# Minibinder substitutions against endoribonuclease HigB

The target was endoribonuclease HigB from Pseudomonadota.

Target sequence: MIKNFRHKGIERFFKTGVTSGIQAKHAVKLRVQLTALNVAKKPSDMSAPSWKLHPLKGESLKGHWAISVNGNWRLTFKFEGEDVILVDYQDYH

Starting binder sequence: MKYKYLTKEELKKILKEKQEKIKERIKKEENIKDPEELKKKVKEHIEFVKKLINRLLKVLEEFKKKDSNKALLFYRFFMELFHSLIQ

Predicted starting complex, target first:
Amino acid sequence: MIKNFRHKGIERFFKTGVTSGIQAKHAVKLRVQLTALNVAKKPSDMSAPSWKLHPLKGESLKGHWAISVNGNWRLTFKFEGEDVILVDYQDYH
Amino acid sequence: MKYKYLTKEELKKILKEKQEKIKERIKKEENIKDPEELKKKVKEHIEFVKKLINRLLKVLEEFKKKDSNKALLFYRFFMELFHSLIQ
């Protein structure tokens, strides 16, 4: 279950459906991916082929994972047991 | 009504009908050349989707008991997720 977010816009979208803090054209895919993330218990539960699940590199990012939303946009997260924390939404690369 | 809730069996039937499309996607995305490795990966993906269907249906049933509007909204998101995994 998702316990917290790093990105206020994606948090608002997840909790309320309001799109003002995200790219509105991503809303459908973000809803899909966040729904899966909220019922996920381990990183492999996010391993849909088109999502390109991968671990993030760097000591400070150990245990963090990313999936592709669209283009360079990523949804990133960390598992704390079976819960998901630090959900972030960012234009990467 | 415009929406009918698909049953577990109807969702599994759709999943079965999409197996060739799933196979093509996995082969392309993972660059798999060995037919036996591809067969194994496809089977793993199918089981992933079946487990996900079970988790989503349990959540849907909880919403149906409490709030029919939330159940419909959740079901819309559920079907979008399901379709994204079978294409």
């Amino acid at each position: 279950m998702i316990k917290n977010f790093r990105h206020k816009g994606i948090e608002r979208f997840f909790k309320t459906g309001v799109t003002s803090g995200i790219q509105a054209k991503h809303a459908v895919k973000l809803r899909v991916q966040l729904t899966a993330l909220n019922v996920a218990k381990k990183p492999s539960d996010m391993s849909a082929p088109s999502w390109k699940l991968h671990p993030l590199k760097g000591e400070s990012l150990k245990g963090h994972w990313a999936i592709s939303v669209n283009g360079n946009w990523r949804l990133t997260f960390k598992f704390e047991g079976e819960d998901v924390i630090l959900v972030d939404y960012q234009d990467y690369h | 009504m415009k929406y009918k809730y698909l049953t577990k069996e109807e969702l599994k039937k759709i999943l079965k009908e999409k197996q060739e499309k799933i196979k093509e996607r996995i082969k392309k995305e993972e660059n798999i050349k060995d037919p036996e490795e591809l067969k194994k990966k496809v089977k793993e993906h199918i089981e992933f989707v079946k487990k996900l269907i079970n988790r989503l249906l349990k959540v849907l049933e909880e919403f149906k008991k409490k709030d029919s509007n939330k159940a419909l909204l959740f079901y819309r998101f559920f079907m979008e997720l399901f379709h994204s995994l079978i294409q």

All structures and binding effects described here were predicted by computation, and none was measured.

## Design 1: I26M, F48Q and R55N

These substitutions changed I26 in binder helix 1 and F48 and R55 in helix 2. The starting binder, the first incumbent, had no reliable pose from which to read contacts. The predicted verdict on the trio was a loss. The variant could not be placed reliably either, so the cause remained unclear.

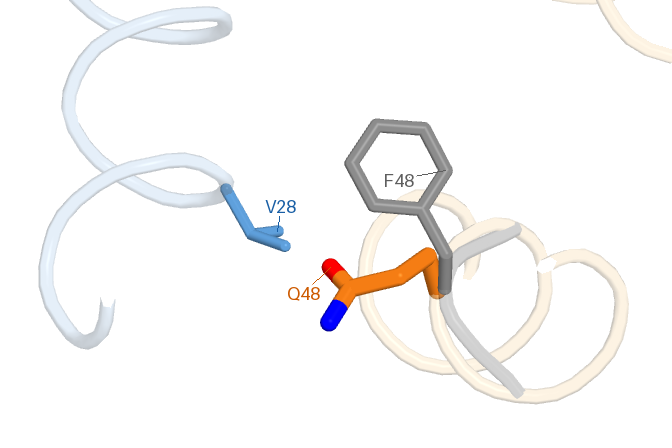
F48Q near target V28, with the old binder laid onto the new pose; the old side chain is gray, the new one orange and target residues blue. Each close-up shows one of several predicted models, with close polar atoms joined by dashes; the discussion ignores those that don't recur across predictions.

## Design 2: F48W

Binder F48, whose partners were unknown, became the larger aromatic tryptophan. The F48W variant was about level with the incumbent in predicted binding and was not kept. Its placement stayed uncertain, with no sign that a bigger ring helped.

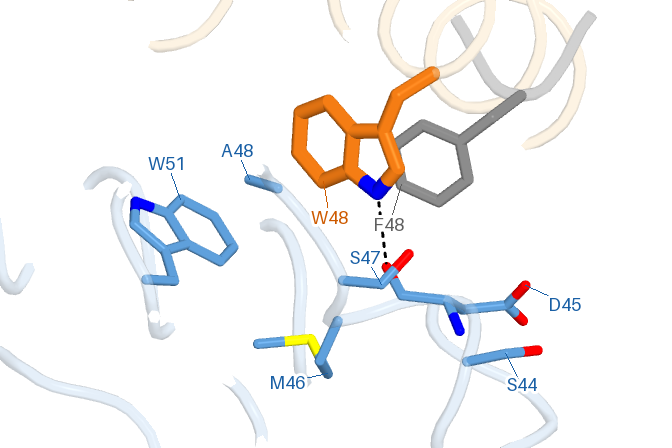
F48W with target S44, D45, M46, S47, A48 and W51.

## Design 3: E29S

E29S replaced a glutamate in binder helix 1, with no assignable contacts, by a short, neutral serine. Predicted affinity went down. Neither version had a dependable pose to explain why, and E29 stayed.

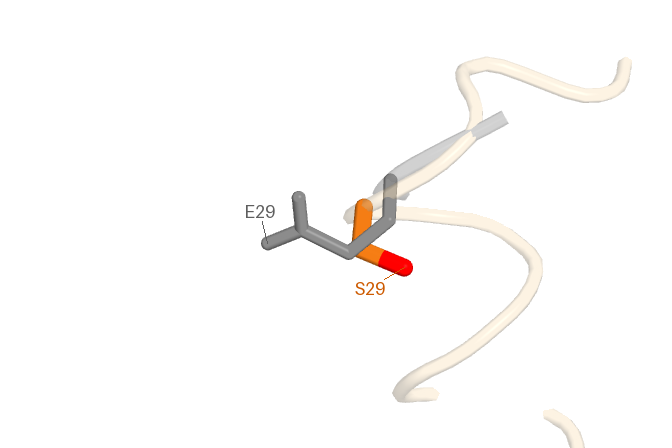
E29S, with the old binder laid onto the new pose and no target residue close enough to draw.

## Design 4: F48K and E80K

Lysines replaced binder F48 in helix 2 and E80 in helix 3, neither of which had known partners. Against the incumbent, the pair was predicted to make a poorer binder. The pose remained unresolved, and the cost of removing a ring could not be separated from that of adding positive charge.

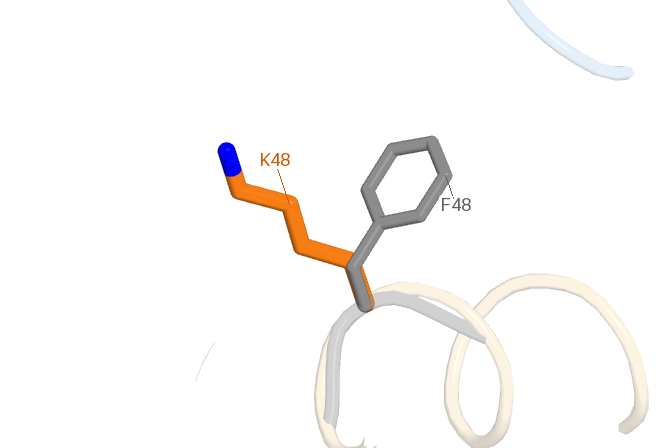
F48K, with the old binder laid onto the new pose and no target residue within drawing range.

## Design 5: S84G

S84G removed a small polar side chain, with no established contacts, from binder helix 3. The computed verdict was a gain, and this design became the incumbent.

The binder now adopted a credible pose, with G84 grazing target V32. Glycine usually destabilizes a helix, so the benefit may have come from making room for helix 3 to approach the target.

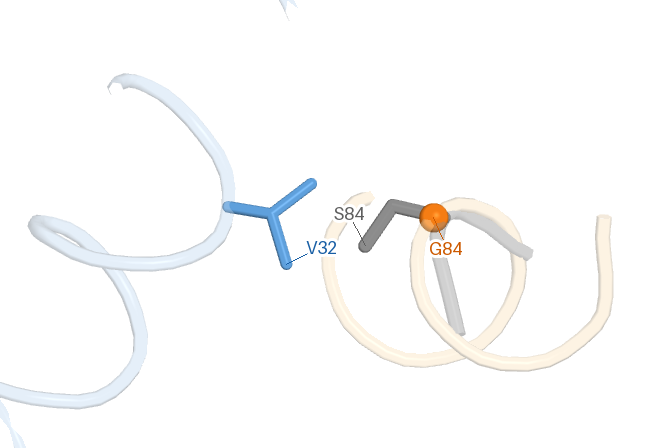
S84G beside target V32, with the old binder laid onto the new pose.

## Design 6: F48L, R55S and E80L

Binder F48 had rested against target D45, M46, S47 and A48. Binder R55 had formed a salt bridge with target D45 and a hydrogen bond to the backbone of V39, while binder E80 had paired with target R31. With leucine, serine and leucine in their places, the variant was predicted to be a far weaker binder than the incumbent.

It no longer had a defined pose. Losing aromatic packing and charge pairs together probably removed too much support, though no single substitution could be blamed.

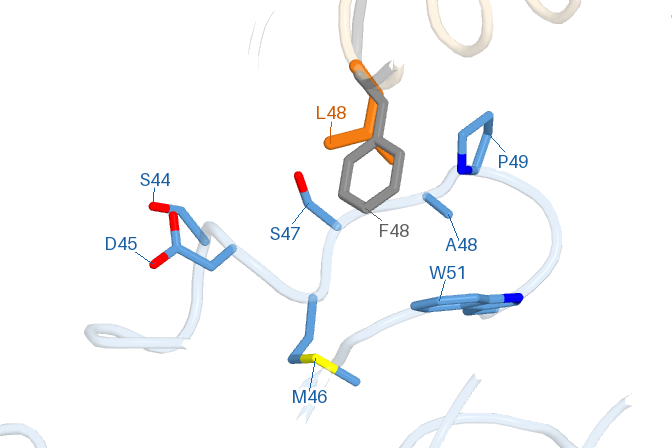
F48L laid onto the earlier pose, with target S44 through P49 and W51.

## Design 7: L85F

Binder L85, near the end of helix 3, had packed against target V32 and W51 and was changed to phenylalanine. Predicted affinity for the variant fell sharply. The binder could no longer be placed with confidence. Both side chains are hydrophobic, so the likely problem was shape: a broad, rigid ring may not have fitted where leucine did.

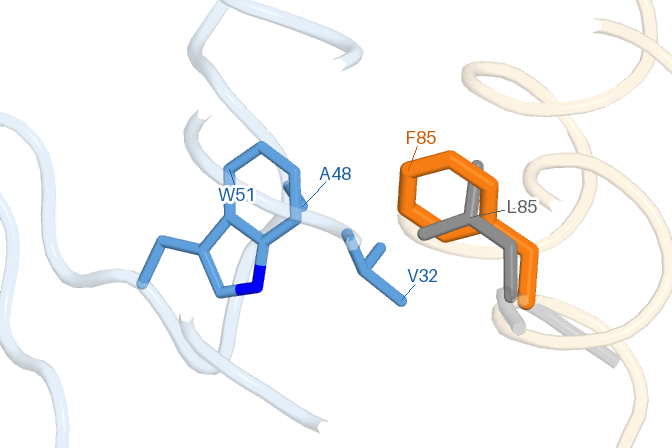
L85F laid onto the earlier pose, with target V32, A48 and W51.

## Design 8: H45F

H45F changed a histidine in binder helix 2 that had leaned on target P49. Against the incumbent, it was predicted to leave a poorer binder. No trustworthy pose emerged. Aromatic rings often pack well on proline, so histidine's smaller size or polarity may have mattered here.

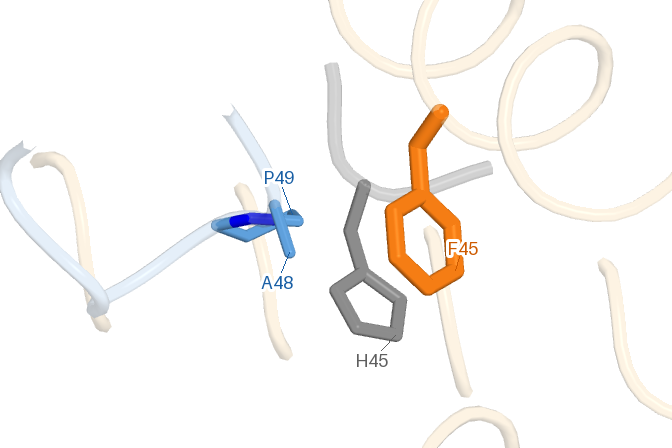
H45F beside target A48 and P49.

## Design 9: R55V

Valine replaced binder R55, which had engaged target D45 and the backbone of V39. The modelled verdict was a loss. The pose became uncertain. Valine can form neither a salt bridge nor a side-chain hydrogen bond, and it suits helices less well, any of which could have contributed.

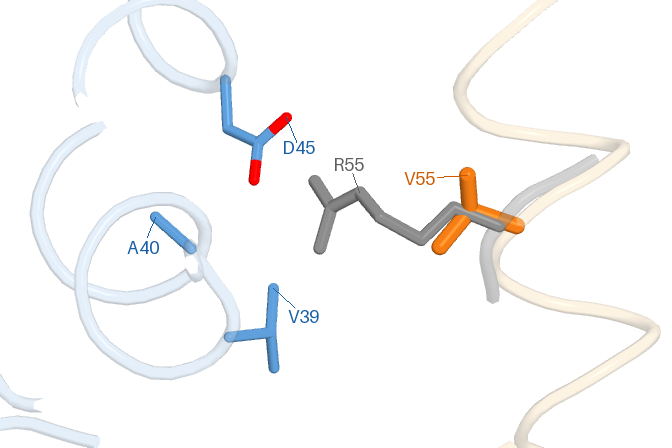
R55V laid onto the earlier pose, with target V39, A40 and D45.

## Design 10: R55K

R55K exchanged the same binder arginine, the partner of target D45 and V39, for another positive residue. The variant was a weaker predicted binder than the incumbent. It too lacked a reliable pose. Charge alone was apparently insufficient, perhaps because arginine's longer reach and broad guanidinium group let it meet a carboxylate and a backbone carbonyl together.

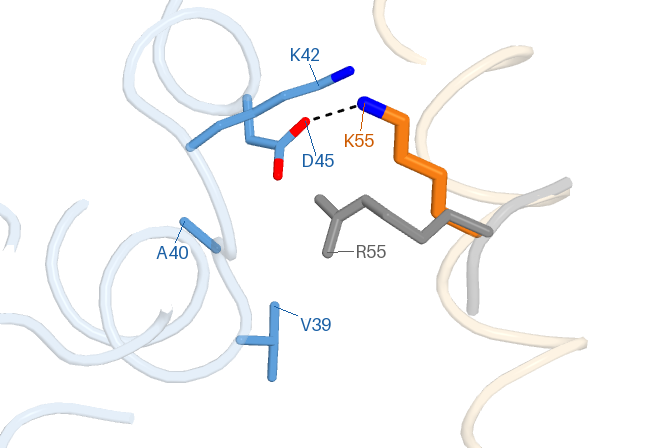
R55K with target V39, A40, K42 and D45.

## Design 11: L56M, F77I and F78N

In binder helix 2, L56 had packed against target V39. In helix 3, F77 had only brushed target T35, and F78 had no consistent partner. Predicted affinity for the L56M, F77I and F78N variant went up, and all three were carried forward.

The pose shifted. M56 made no persistent contact, I77 lightly touched target T35 and V39, and N78 grazed V39. Binder R55 also lost its hydrogen bond to the V39 backbone. These contacts did not explain the gain, although shedding bulky rings might have let helix 3 settle differently.

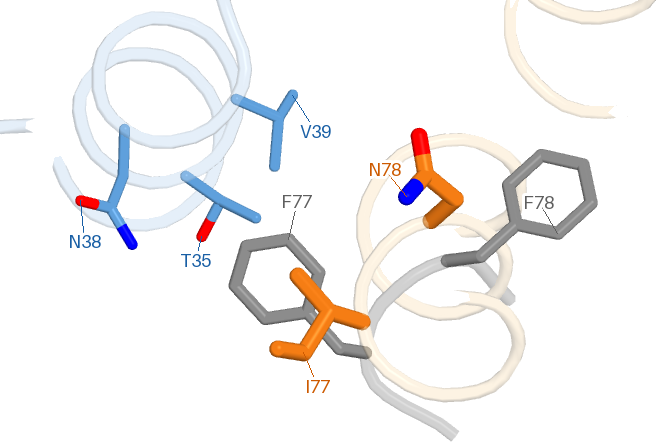
F77I and F78N with target T35, N38 and V39.

## Design 12: E30L

Leucine replaced E30 of binder helix 1, which had lain against target S50. Relative to the incumbent, E30L was predicted to make a far better binder, and it was kept.

L30 still packed against S50, but the pose shifted again. Binder E29 gained packing and a hydrogen bond with S50, and binder F48 gained contact with target M46. An uncharged side chain is cheaper to bury than a carboxylate, which probably let this end of the binder sit more snugly.

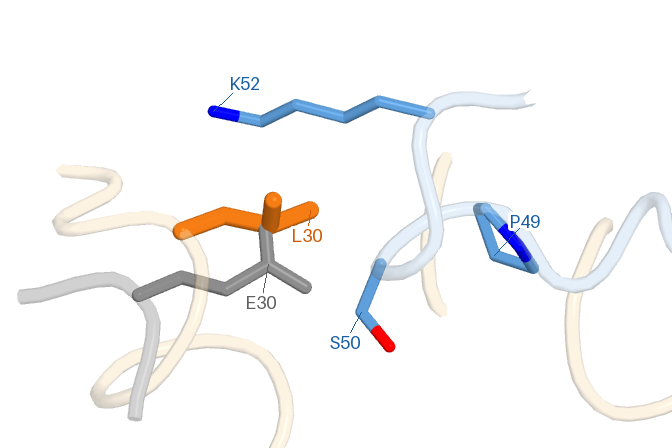
E30L with target P49, S50 and K52.

## Design 13: R55S and L81I

R55S removed the binder's salt bridge to target D45, while L81I changed a helix 3 leucine that had touched target V32 and A36. The predicted verdict was a large loss. No dependable pose remained. The earlier single substitutions made the missing arginine a plausible cause, leaving the effect of isoleucine's branching unknown.

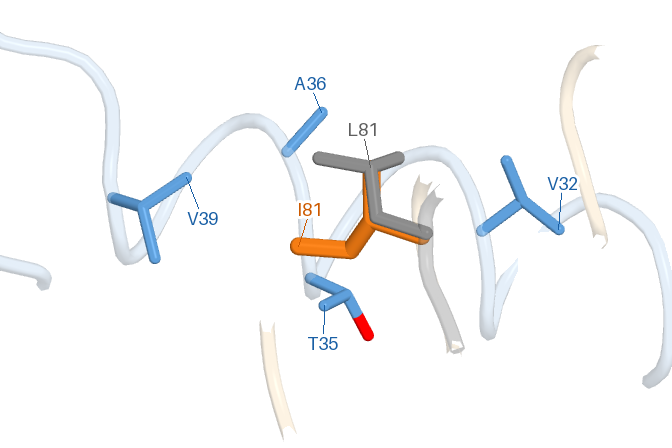
L81I laid onto the earlier pose, with target V32, T35, A36 and V39.

## Design 14: L30Y, I77Q and G84R

Binder L30 had packed against target S50, I77 had skimmed target T35 and V39, and G84 had grazed target V32. The variant carrying L30Y, I77Q and G84R was modelled as a much weaker binder than the incumbent.

It took a different pose. Y30 met target V28, and Q77 touched target F14 and hydrogen-bonded to N38. R84 bonded to the F14 backbone and rested on target T16, but lay near the like charge of target R31. A long arginine where glycine had allowed close approach may have displaced the binder, though this was not tested alone.

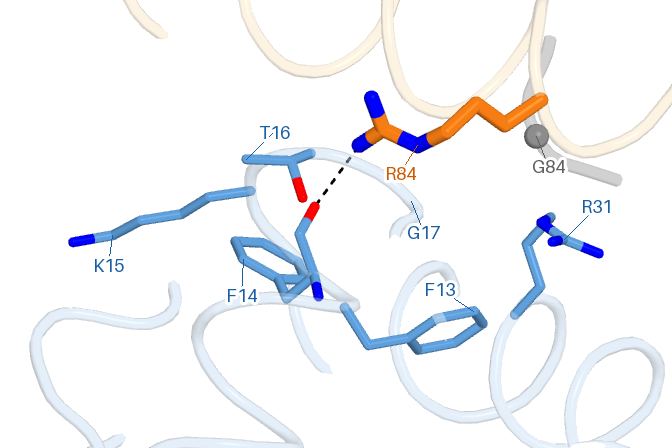
G84R with target F13 through G17 and R31, the old binder laid onto the new pose.

## Design 15: L30Q and R55L

Glutamine replaced binder L30, next to target S50, and leucine replaced binder R55, the partner of target D45. Predicted affinity dropped steeply. The binder sat differently, with Q30 making no lasting contact and L55 only brushing target V39. Giving up both nonpolar packing and the salt bridge probably undermined the earlier arrangement.

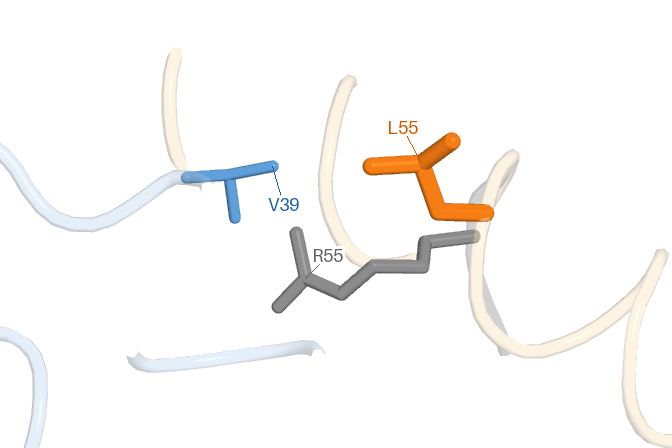
R55L near target V39, with the old binder laid onto the new pose.

## Design 16: L52F and L81A

L52F enlarged a residue in binder helix 2 that had no regular target contact. L81A shortened the helix 3 residue that had packed against target V32 and A36. Against the incumbent, the pair was predicted to yield a far better binder, and both were carried forward.

F52 reached target A36 and V39, while A81 sat against V32 and T35. Binder R55 gained hydrogen bonds to the backbones of target V39 and D45, and binder L30 added contact with target P49. The substitutions may have been complementary, with alanine freeing space near A36 for the ring to fill from the neighboring helix. Neither was tested alone.

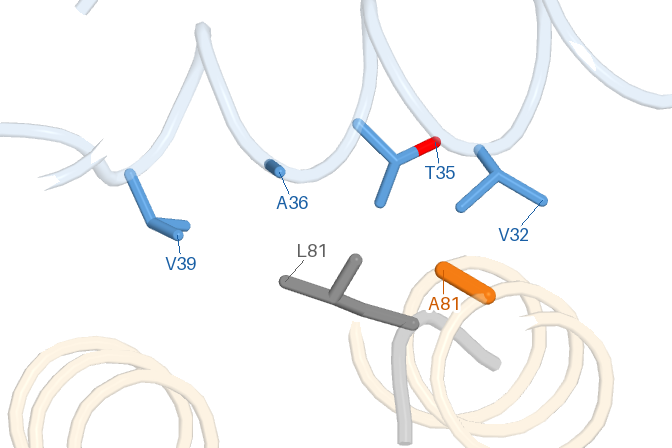
L81A with target V32, T35, A36 and V39.

## Design 17: V59H

Histidine replaced V59 in binder helix 2, which had made only glancing contact with target V39. The computed verdict was roughly neutral, and the incumbent stayed. H59 packed against target M1 and V39, but any benefit may have been offset by partly burying a polar ring.

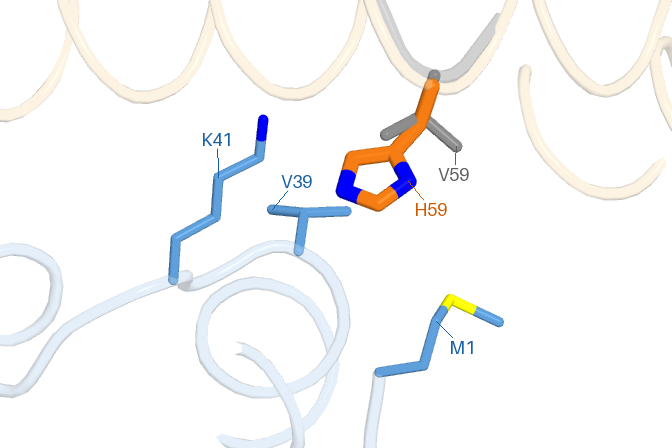
V59H with target M1, V39 and K41.

## The final binder

Design 16 was the best overall, with a confidently modelled interface and far better predicted binding than the start. It carried E30L, L52F, L56M, F77I, F78N, L81A and S84G.

Final binder sequence: MKYKYLTKEELKKILKEKQEKIKERIKKELNIKDPEELKKKVKEHIEFVKKFINRMLKVLEEFKKKDSNKALLFYRINMEAFHGLIQ

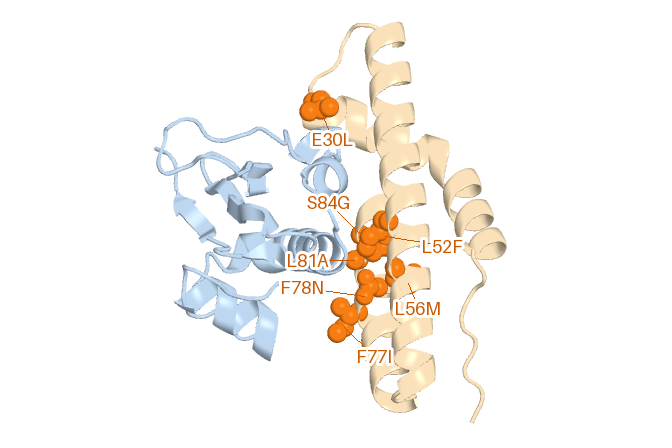
The whole final complex, with the target pale blue, the binder pale orange and side chains that differ from the start as orange spheres.

## What HigB wants from a binder

The predictions favored close, largely nonpolar packing along the target helix bearing V32, T35, A36 and V39. Binder F52 covered A36 and V39, F74 also met V39, and I77 and N78 lay against T35. Small residues were favored facing V32: glycine at binder position 84 and, together with F52, alanine at 81. Leucine at 85 spanned target V32 and W51.

Around target D45 through W51, the favored binder kept aromatic F48 across the surface and E44 and H45 against P49. It placed nonpolar L30 on P49 and S50, with E29 hydrogen-bonding to S50. Arginine at binder position 55 linked the two patches through a salt bridge to D45 and hydrogen bonds to the target backbone.

The predictions argued against replacing binder R55, even with lysine, against phenylalanine at 45 or 85, and against serine at 29. Nonaromatic residues at 48, glutamine or tyrosine at 30, and arginine at 84 also appeared in weaker predicted binders, though only alongside other substitutions.